# An antibody against a helical face of a GreA/GreB N-terminal domain-containing protein

A glycine sits in the middle of this binding site, leaving a shallow hollow on a helix where other residues would project a side chain. Glutamates lie to one side of it, and leucines and a glutamine to the other. The target is a transcription elongation factor GreA/GreB N-terminal domain-containing protein, and the binder is an antibody Fv.

Target sequence: MRTREEMEAEIRGLQQLLAATDYKALKHADGALTDEEYEPTRVQRAEYRKQINDLQAAIETLETTEGQVVDNE

Starting design: VH: QVQLVQSGAEVKKPGASVKVSCKASGYTFTSMGIHWVRQAPGQGLEWMGYINPKSGDTKYAQNFQDRVTMTRDTSISTAYMELSRLRSDDTAVYYCARDFLPNGTFAVLAYWGQGTTVTVSS VL: DIVMSQSPSSLSASVGDRVTITCKSSQSLFNDDIIINALAWYQQKPGKSPKLLIYWASFLFSGVPDRFSGSGSGTDFTLTISSLQPEDFATYYCQQSLSGVTFGQGTKLEIK

In silico complex, binder last:
Amino acid sequence: MRTREEMEAEIRGLQQLLAATDYKALKHADGALTDEEYEPTRVQRAEYRKQINDLQAAIETLETTEGQVVDNE
Amino acid sequence: QVQLVQSGAEVKKPGASVKVSCKASGYTFTSMGIHWVRQAPGQGLEWMGYINPKSGDTKYAQNFQDRVTMTRDTSISTAYMELSRLRSDDTAVYYCARDFLPNGTFAVLAYWGQGTTVTVSS
Amino acid sequence: DIVMSQSPSSLSASVGDRVTITCKSSQSLFNDDIIINALAWYQQKPGKSPKLLIYWASFLFSGVPDRFSGSGSGTDFTLTISSLQPEDFATYYCQQSLSGVTFGQGTKLEIK
């Protein structure tokens, strides 16, 4: 099982990829990129979001399991 | 936590083959690429190739293309690197390393095995 | 193949010094699909596995002290240690991942 810290590092990396490509999303929204020019970036960003969501769900499951564990100390 | 545990040291004669294992734990084995990197004594790091554990697809560095085979067994979360026709200059520490992020990202080697020393001597 | 050249090959410094190590690639490492430079920095101590410090030229990996920073783009990259600590004496490698993987030859950082 990945630790919370490992999953958070992965989320940070994926968020940095989204941030790095925000400029293209803004150009597309302003009409400075066509739908065809933007499509590879759109697909890539959607995949990053899916991976982030999956990691966030995994962290939530880990937190729920930790919150249910009886304190042995 | 993510761990990569490699098989033990090997001593081989020239012309033989060696197969190094890398057992992964702490994550979904098929979600991340496994790379192999070697380091000769007193030398730098040399990338040998990688395997996509989900598909089994490989890419090898040109220098190793005709001598290396990378495989995996998903049932035991283990990657393998086999180097054939060994020479004395293949004496090195061999590392496995896992990609930071899933398929389609550039290789960033966030997690490393402890290394496997392979000595090739006559 | 993309050739990676590090400078200097070795360097002597004292605790508290600001240290810079450079890395030059034979081709631009900028990827315009995801707008990143495919460049990472690693630290290695004798007998140990390498440790990731910096990825995509400038992003600090989790758990790495913030005295480490990376900068540069295209073909010219720099690793900076702002105030050298005793545990920083090691060999440092840059690595490209735009086309296959290639490491620089290494920079050995020694105590003065």

All structures and binding effects described here are computed rather than measured. Numbering runs sequentially along each chain and follows no antibody scheme. Binder residues are marked heavy or light, and the rest belong to the target.

In the starting design, heavy F100, heavy L101 and light W56 surround the glycine, G13. The heavy chain also covers the target's N-terminus, E6 and E10, while the light chain follows the helix from Q16 to K24. Each variant is compared with the running best, initially this design.

## Heavy L101I with light D32S

Heavy L101I and light D32S together sharply decrease predicted affinity. The original CDR-H3 leucine rests against E10, G13 and L14, and light D32 in CDR-L1 makes a backbone hydrogen bond to K24. The variant has no reliable modelled pose, so its contacts are unknown, and this comparison cannot divide the loss between the mutations.

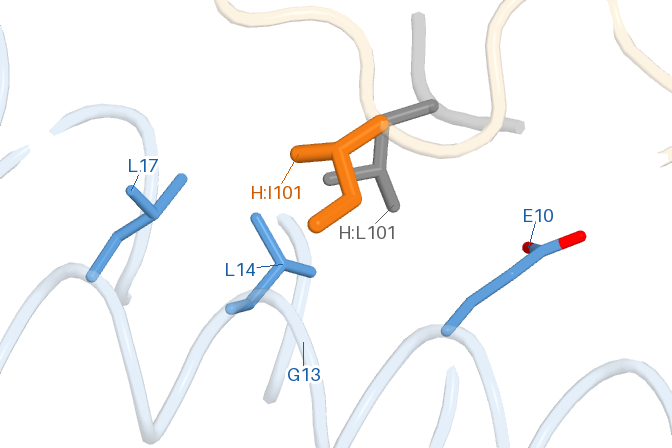
Heavy L101I beside target E10, G13, L14 and L17, with the old side chain in gray, the new one in orange and target residues in blue. Dashes in these pictures mark polar contacts in a single prediction; the description keeps to bonds found in a majority of the models.

## Light F59L

With light F59L, the antibody is predicted to bind more weakly. This CDR-L2 phenylalanine lies against Q16. Leucine's placement is uncertain, but it is also hydrophobic, which suggests that the ring's flat face or longer reach is what suits the glutamine.

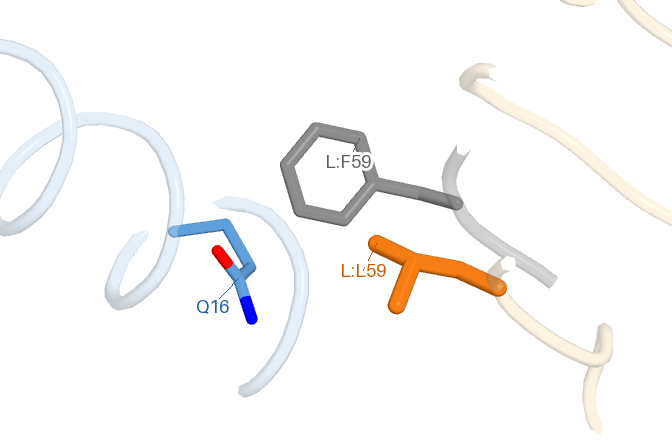
Light F59L beside target Q16.

## Heavy F100W

The predicted effect of heavy F100W is negative. The CDR-H3 phenylalanine covers A9, E10 and G13, where small side chains let a ring approach the helix backbone. No dependable pose emerges for tryptophan, whose larger ring system may exceed the available room.

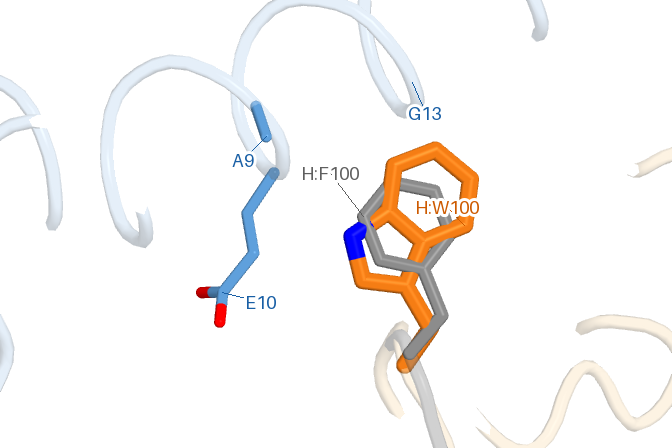
Heavy F100W with target A9, E10 and G13.

## Light I35W with light Y55Q

Combining light I35W and light Y55Q greatly decreases predicted affinity. In the running best, the CDR-L1 isoleucine touches A20 and the framework tyrosine forms a hydrogen bond with Q16. The new contacts are unresolved. Tryptophan could crowd the helix, glutamine could fall short of its partner, or both.

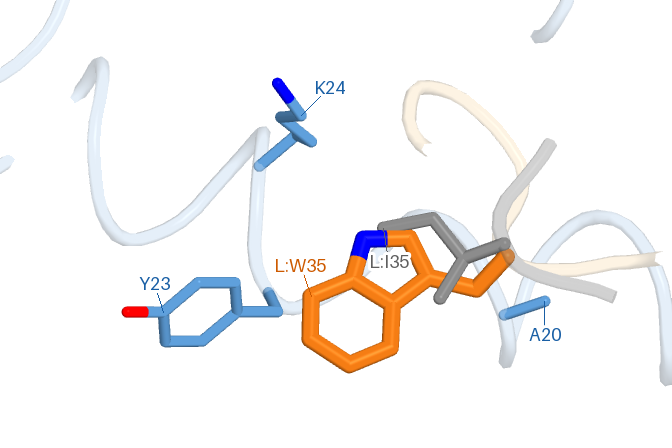
Light I35W near target A20, Y23 and K24.

## Heavy G26Y with heavy L101Y

The variant carrying heavy G26Y and heavy L101Y is predicted to bind far more weakly. Heavy G26 in CDR-H1 pairs backbone to backbone with R2, and heavy L101 sits close against the helix. With no trustworthy pose, either explanation remains open: CDR-H1 may need a conformation that glycine adopts easily, or tyrosine may be too large beside G13 and L14.

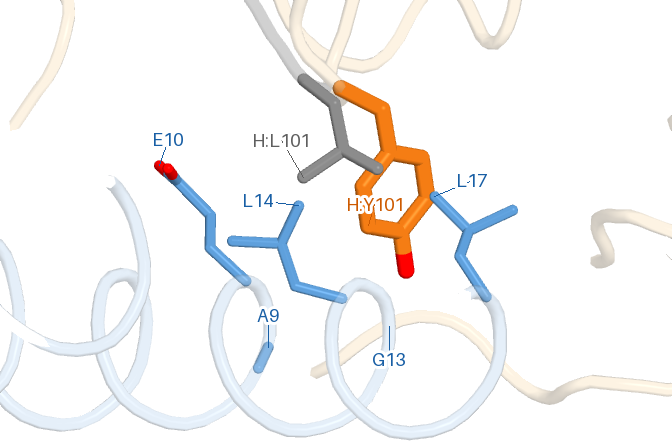
Heavy L101Y with target A9, E10, G13, L14 and L17.

## Light Y55Q

On its own, light Y55Q decreases predicted affinity. Glutamine can form hydrogen bonds, but it is shorter and more flexible than tyrosine and may fail to hold Q16, although its position is uncertain. The loss is smaller than when light I35W accompanies it, implying that the tryptophan adds a cost in that pair.

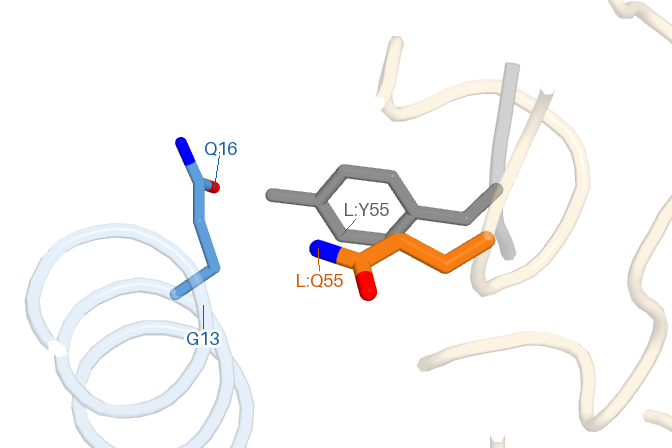
Light Y55Q near target G13 and Q16.

## Heavy Y111N

Heavy Y111N has a strongly negative predicted effect. The tyrosine, at the end of CDR-H3, leans against E6. Asparagine cannot be placed with confidence, but such a small polar group probably cannot replace the broad surface that a ring offers to a glutamate's methylene groups.

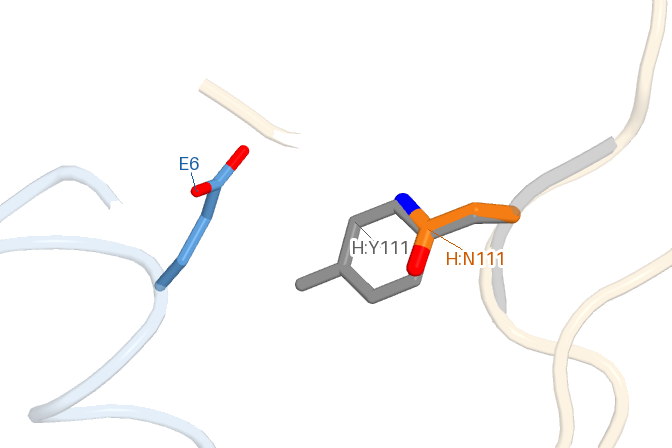
Heavy Y111N near target E6, with the variant laid onto the earlier design's pose.

## Heavy L101I

Predicted affinity decreases with heavy L101I alone. Isoleucine matches leucine in size but branches closer to the backbone, so the fit against E10, G13 and L14 seems to depend on shape, though no firm pose confirms this. The larger loss in combination with light D32S suggests that the serine is also unfavorable there.

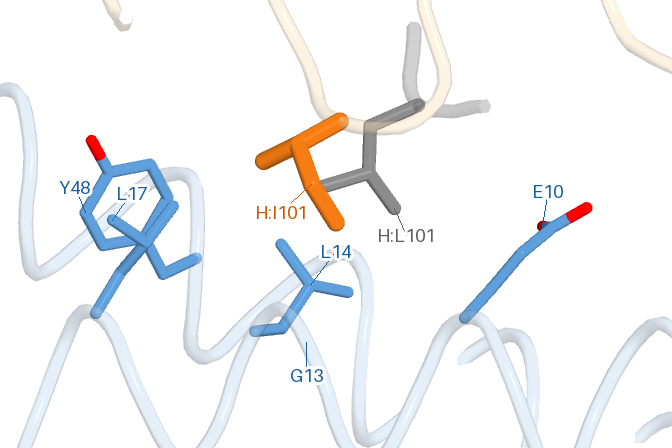
Heavy L101I among target E10, G13, L14, L17 and Y48.

## Heavy M32W with light S62Y

Heavy M32W and light S62Y leave predicted affinity essentially unchanged. The CDR-H1 methionine only grazes R2 and E10, whereas tryptophan rests on R2. In CDR-L2, the serine skims E5, A9 and R12, whereas tyrosine settles against E5, E6 and A9.

Meanwhile, heavy V2 and heavy Y111 lose their packing against E6. The new contacts may simply be traded for old ones, and neither mutation is carried forward.

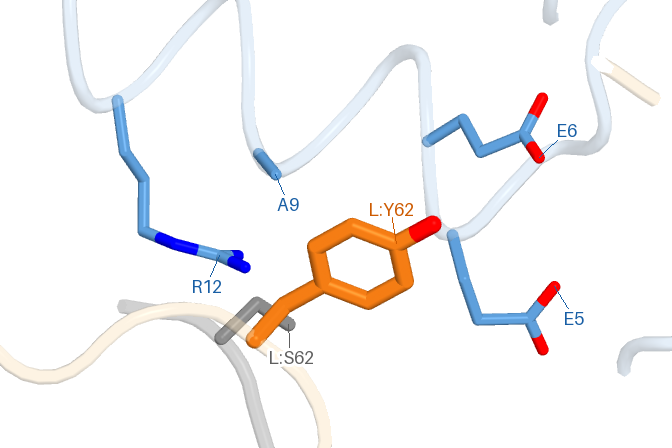
Light S62Y beside target E5, E6, A9 and R12.

## Heavy F100S

With heavy F100S, the design is predicted to bind much more weakly. The variant's geometry is unresolved, but serine is too small to cover A9, E10 and G13 as phenylalanine does. Taken with the tryptophan result, this suggests a narrow range of acceptable sizes.

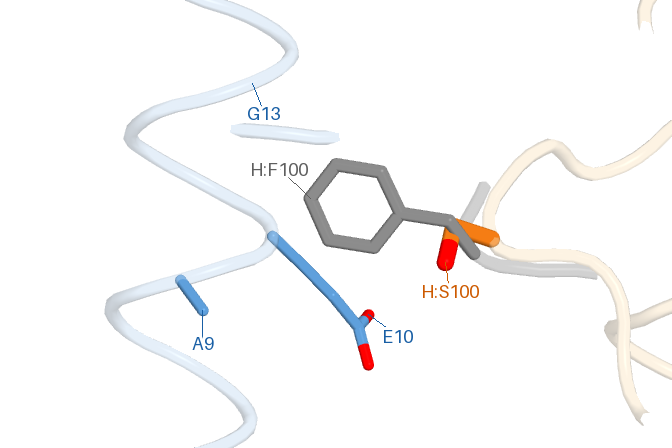
Heavy F100S overlaid on the earlier design's pose, with target A9, E10 and G13.

## Heavy Y111L with light Y55I

Pairing heavy Y111L with light Y55I causes a large decrease in predicted affinity. Aliphatic side chains replace both the ring against E6 and the tyrosine that bonds to Q16, and isoleucine has no polar group to take over that bond. No reliable pose results, and the share of each mutation is unknown.

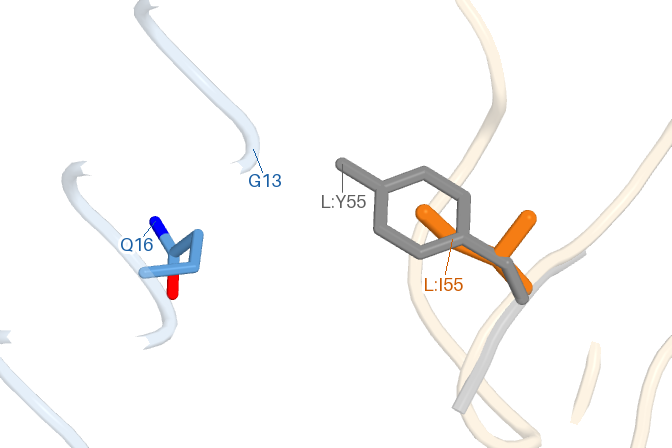
Light Y55I with target G13 and Q16.

## Heavy Y27S

The predicted effect of heavy Y27S is strongly negative. This CDR-H1 tyrosine lies against R2 in the target's N-terminal loop, and aromatic rings generally suit arginine's long chain and flat, charged tip. Serine's contacts are uncertain, but it presumably leaves R2 without that support.

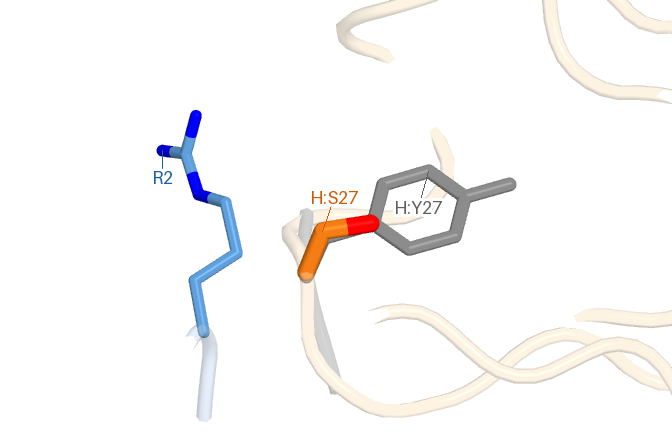
Heavy Y27S and target R2, with the variant superimposed on the earlier design's pose.

## Heavy R98Y with light I35W

Predicted affinity decreases steeply when heavy R98Y accompanies light I35W. The arginine at the base of CDR-H3 forms a salt bridge with E10, which neutral tyrosine cannot reproduce. That loss is a plausible cause, but the tryptophan replacing the isoleucine on A20 is already suspect, and the variant gives no dependable structure to help separate them.

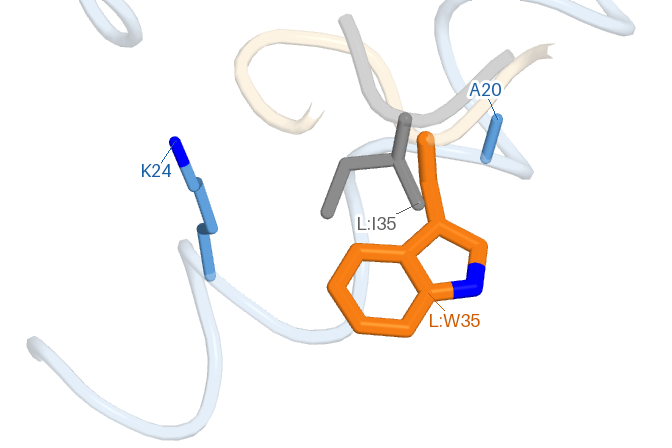
Light I35W near target A20 and K24, shown on the earlier design's pose.

## Heavy Y111F with light Y55Q

The combination of heavy Y111F and light Y55Q is predicted to bind far more weakly. The original tyrosines meet E6 and Q16 respectively, and their replacements cannot be placed reliably. Because the loss exceeds that of light Y55Q alone, the hydroxyl of heavy Y111 may matter as well as its ring. Its modelled contact with E6 does not explain why.

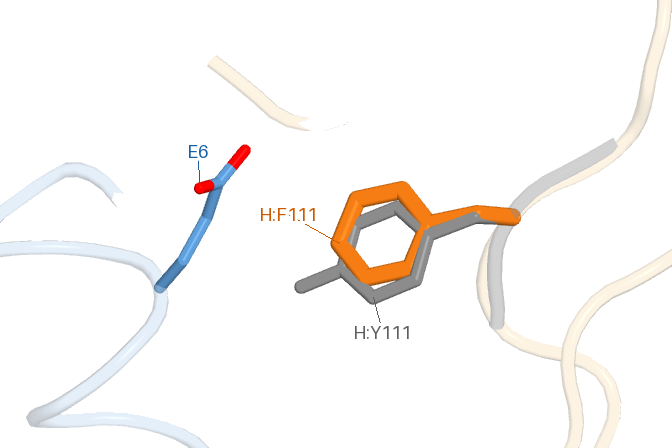
Heavy Y111F beside target E6, overlaid on the earlier design's pose.

## Heavy F100R

Heavy F100R greatly decreases predicted affinity. Although arginine might seem a natural partner for E10, the phenylalanine also covers A9 and G13, which offer little to compensate a buried charge. The new pose is uncertain, but tryptophan, serine and arginine together point to a need for a medium-sized nonpolar side chain. The starting design remains the running best.

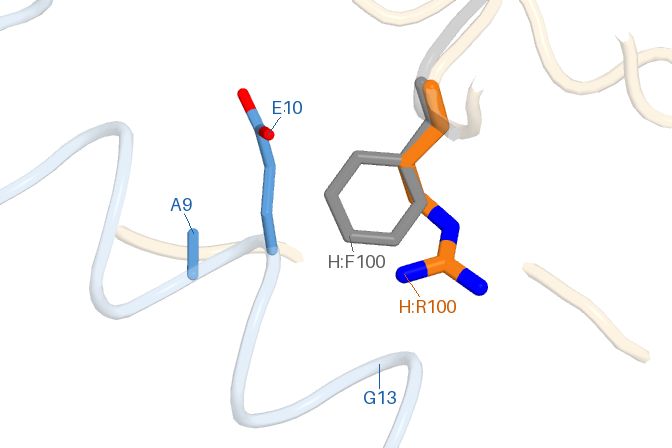
Heavy F100R with target A9, E10 and G13, laid onto the earlier design's pose.

## Light I35Y with light I36M

Light I35Y and light I36M together greatly increase predicted affinity. In CDR-L1, the tyrosine keeps its predecessor's contact with A20. Next door, light I36 only brushes L17 and A20, whereas methionine lies across Q16, L17 and A20. Elsewhere in the loop, light D33 gains a backbone hydrogen bond to Q44 and light I34 comes to rest on L17.

A long, flexible methionine plausibly reaches surface that the branched isoleucine misses, but neither mutation is tested alone, so the credit belongs to the pair. Both are carried forward in the new running best.

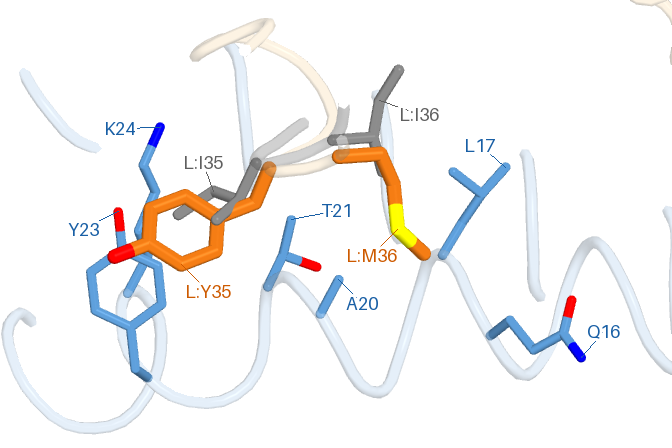
Light I35Y and light I36M with target Q16, L17, A20, T21, Y23 and K24.

## Light W56N

Adding light W56N to the running best has a strongly negative predicted effect. The CDR-L2 tryptophan spans G13 and L17, a flat, nonpolar patch well matched to an indole ring. Asparagine yields no reliable pose and is probably too small and polar to cover it. The tryptophan stays.

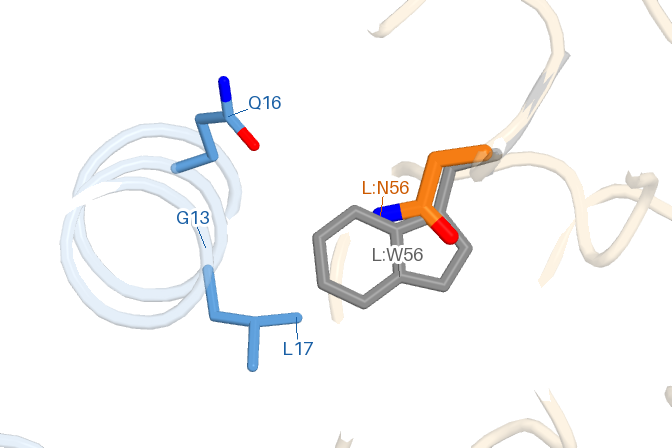
Light W56N near target G13, Q16 and L17, superimposed on the earlier design's pose.

## Heavy M32Y

With heavy M32Y, the antibody is predicted to bind more tightly. Where methionine makes only glancing contact, tyrosine forms hydrogen bonds with R2 and E10 and also rests against E10. Heavy L101 loses its contact with G13, apparently an affordable cost.

A ring tipped with a hydroxyl, able to donate and accept hydrogen bonds, seems to suit this charged pair. The earlier tryptophan shows no such bonds, although it appears only alongside light S62Y. The tyrosine is kept.

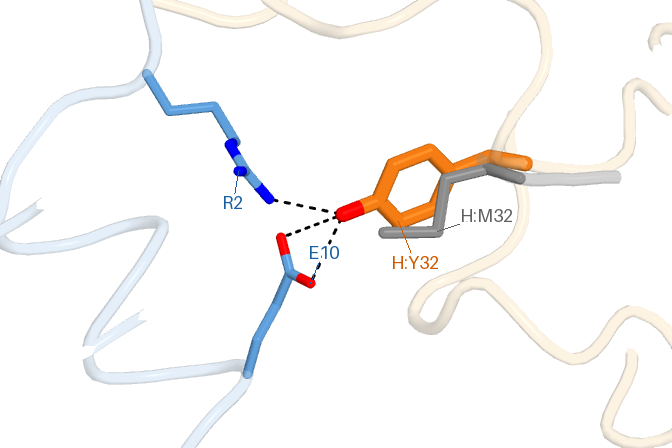
Heavy M32Y beside target R2 and E10.

## Heavy M32Y, light I35Y and light I36M together

The best design overall carries heavy M32Y, light I35Y and light I36M, and is predicted to bind far more tightly than the starting design.

Final design: VH: QVQLVQSGAEVKKPGASVKVSCKASGYTFTSYGIHWVRQAPGQGLEWMGYINPKSGDTKYAQNFQDRVTMTRDTSISTAYMELSRLRSDDTAVYYCARDFLPNGTFAVLAYWGQGTTVTVSS VL: DIVMSQSPSSLSASVGDRVTITCKSSQSLFNDDIYMNALAWYQQKPGKSPKLLIYWASFLFSGVPDRFSGSGSGTDFTLTISSLQPEDFATYYCQQSLSGVTFGQGTKLEIK

Its interface is modelled with confidence. In this complex, light Y35 lies against T21 and K24, while light M36 covers A20.

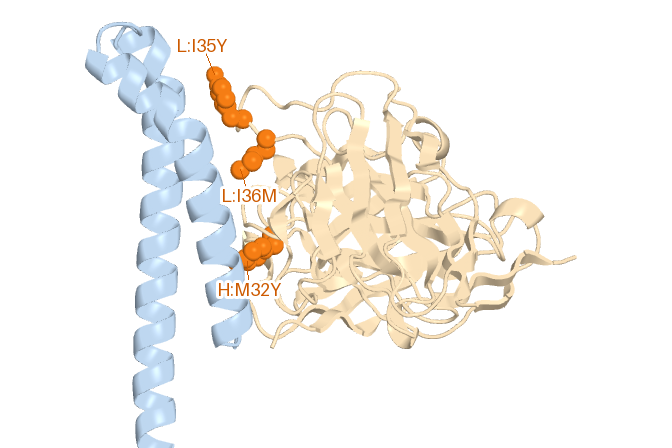
The whole final complex, with the target in pale blue, the binder in pale orange and the side chains that differ from the start as orange spheres.

## What this target wants from a binder

At the center, the predictions favor closely fitted nonpolar side chains: phenylalanine at heavy 100 over A9 and G13, leucine at heavy 101 against E10 and L14, and tryptophan at light 56 across G13 and L17.

Toward the charged N-terminal end, they favor tyrosines at heavy 27 against R2, heavy 111 against E6 and heavy 32 between R2 and E10. The best design also retains heavy G26 and the heavy R98 salt bridge, though neither is tested alone. Farther along the helix, Q16 is best served by light Y55 and light F59, and the stretch out to K24 by light Y35 and light M36 as a pair.

The changes to avoid, by these predictions, are replacing interface rings with small polar or aliphatic side chains, adding bulk or charge at heavy 100, shifting the branch point at heavy 101, and probably placing tryptophan at light 35. Predicted affinity increases when the central side chains are preserved and loosely engaged positions around them gain packing or hydrogen bonds.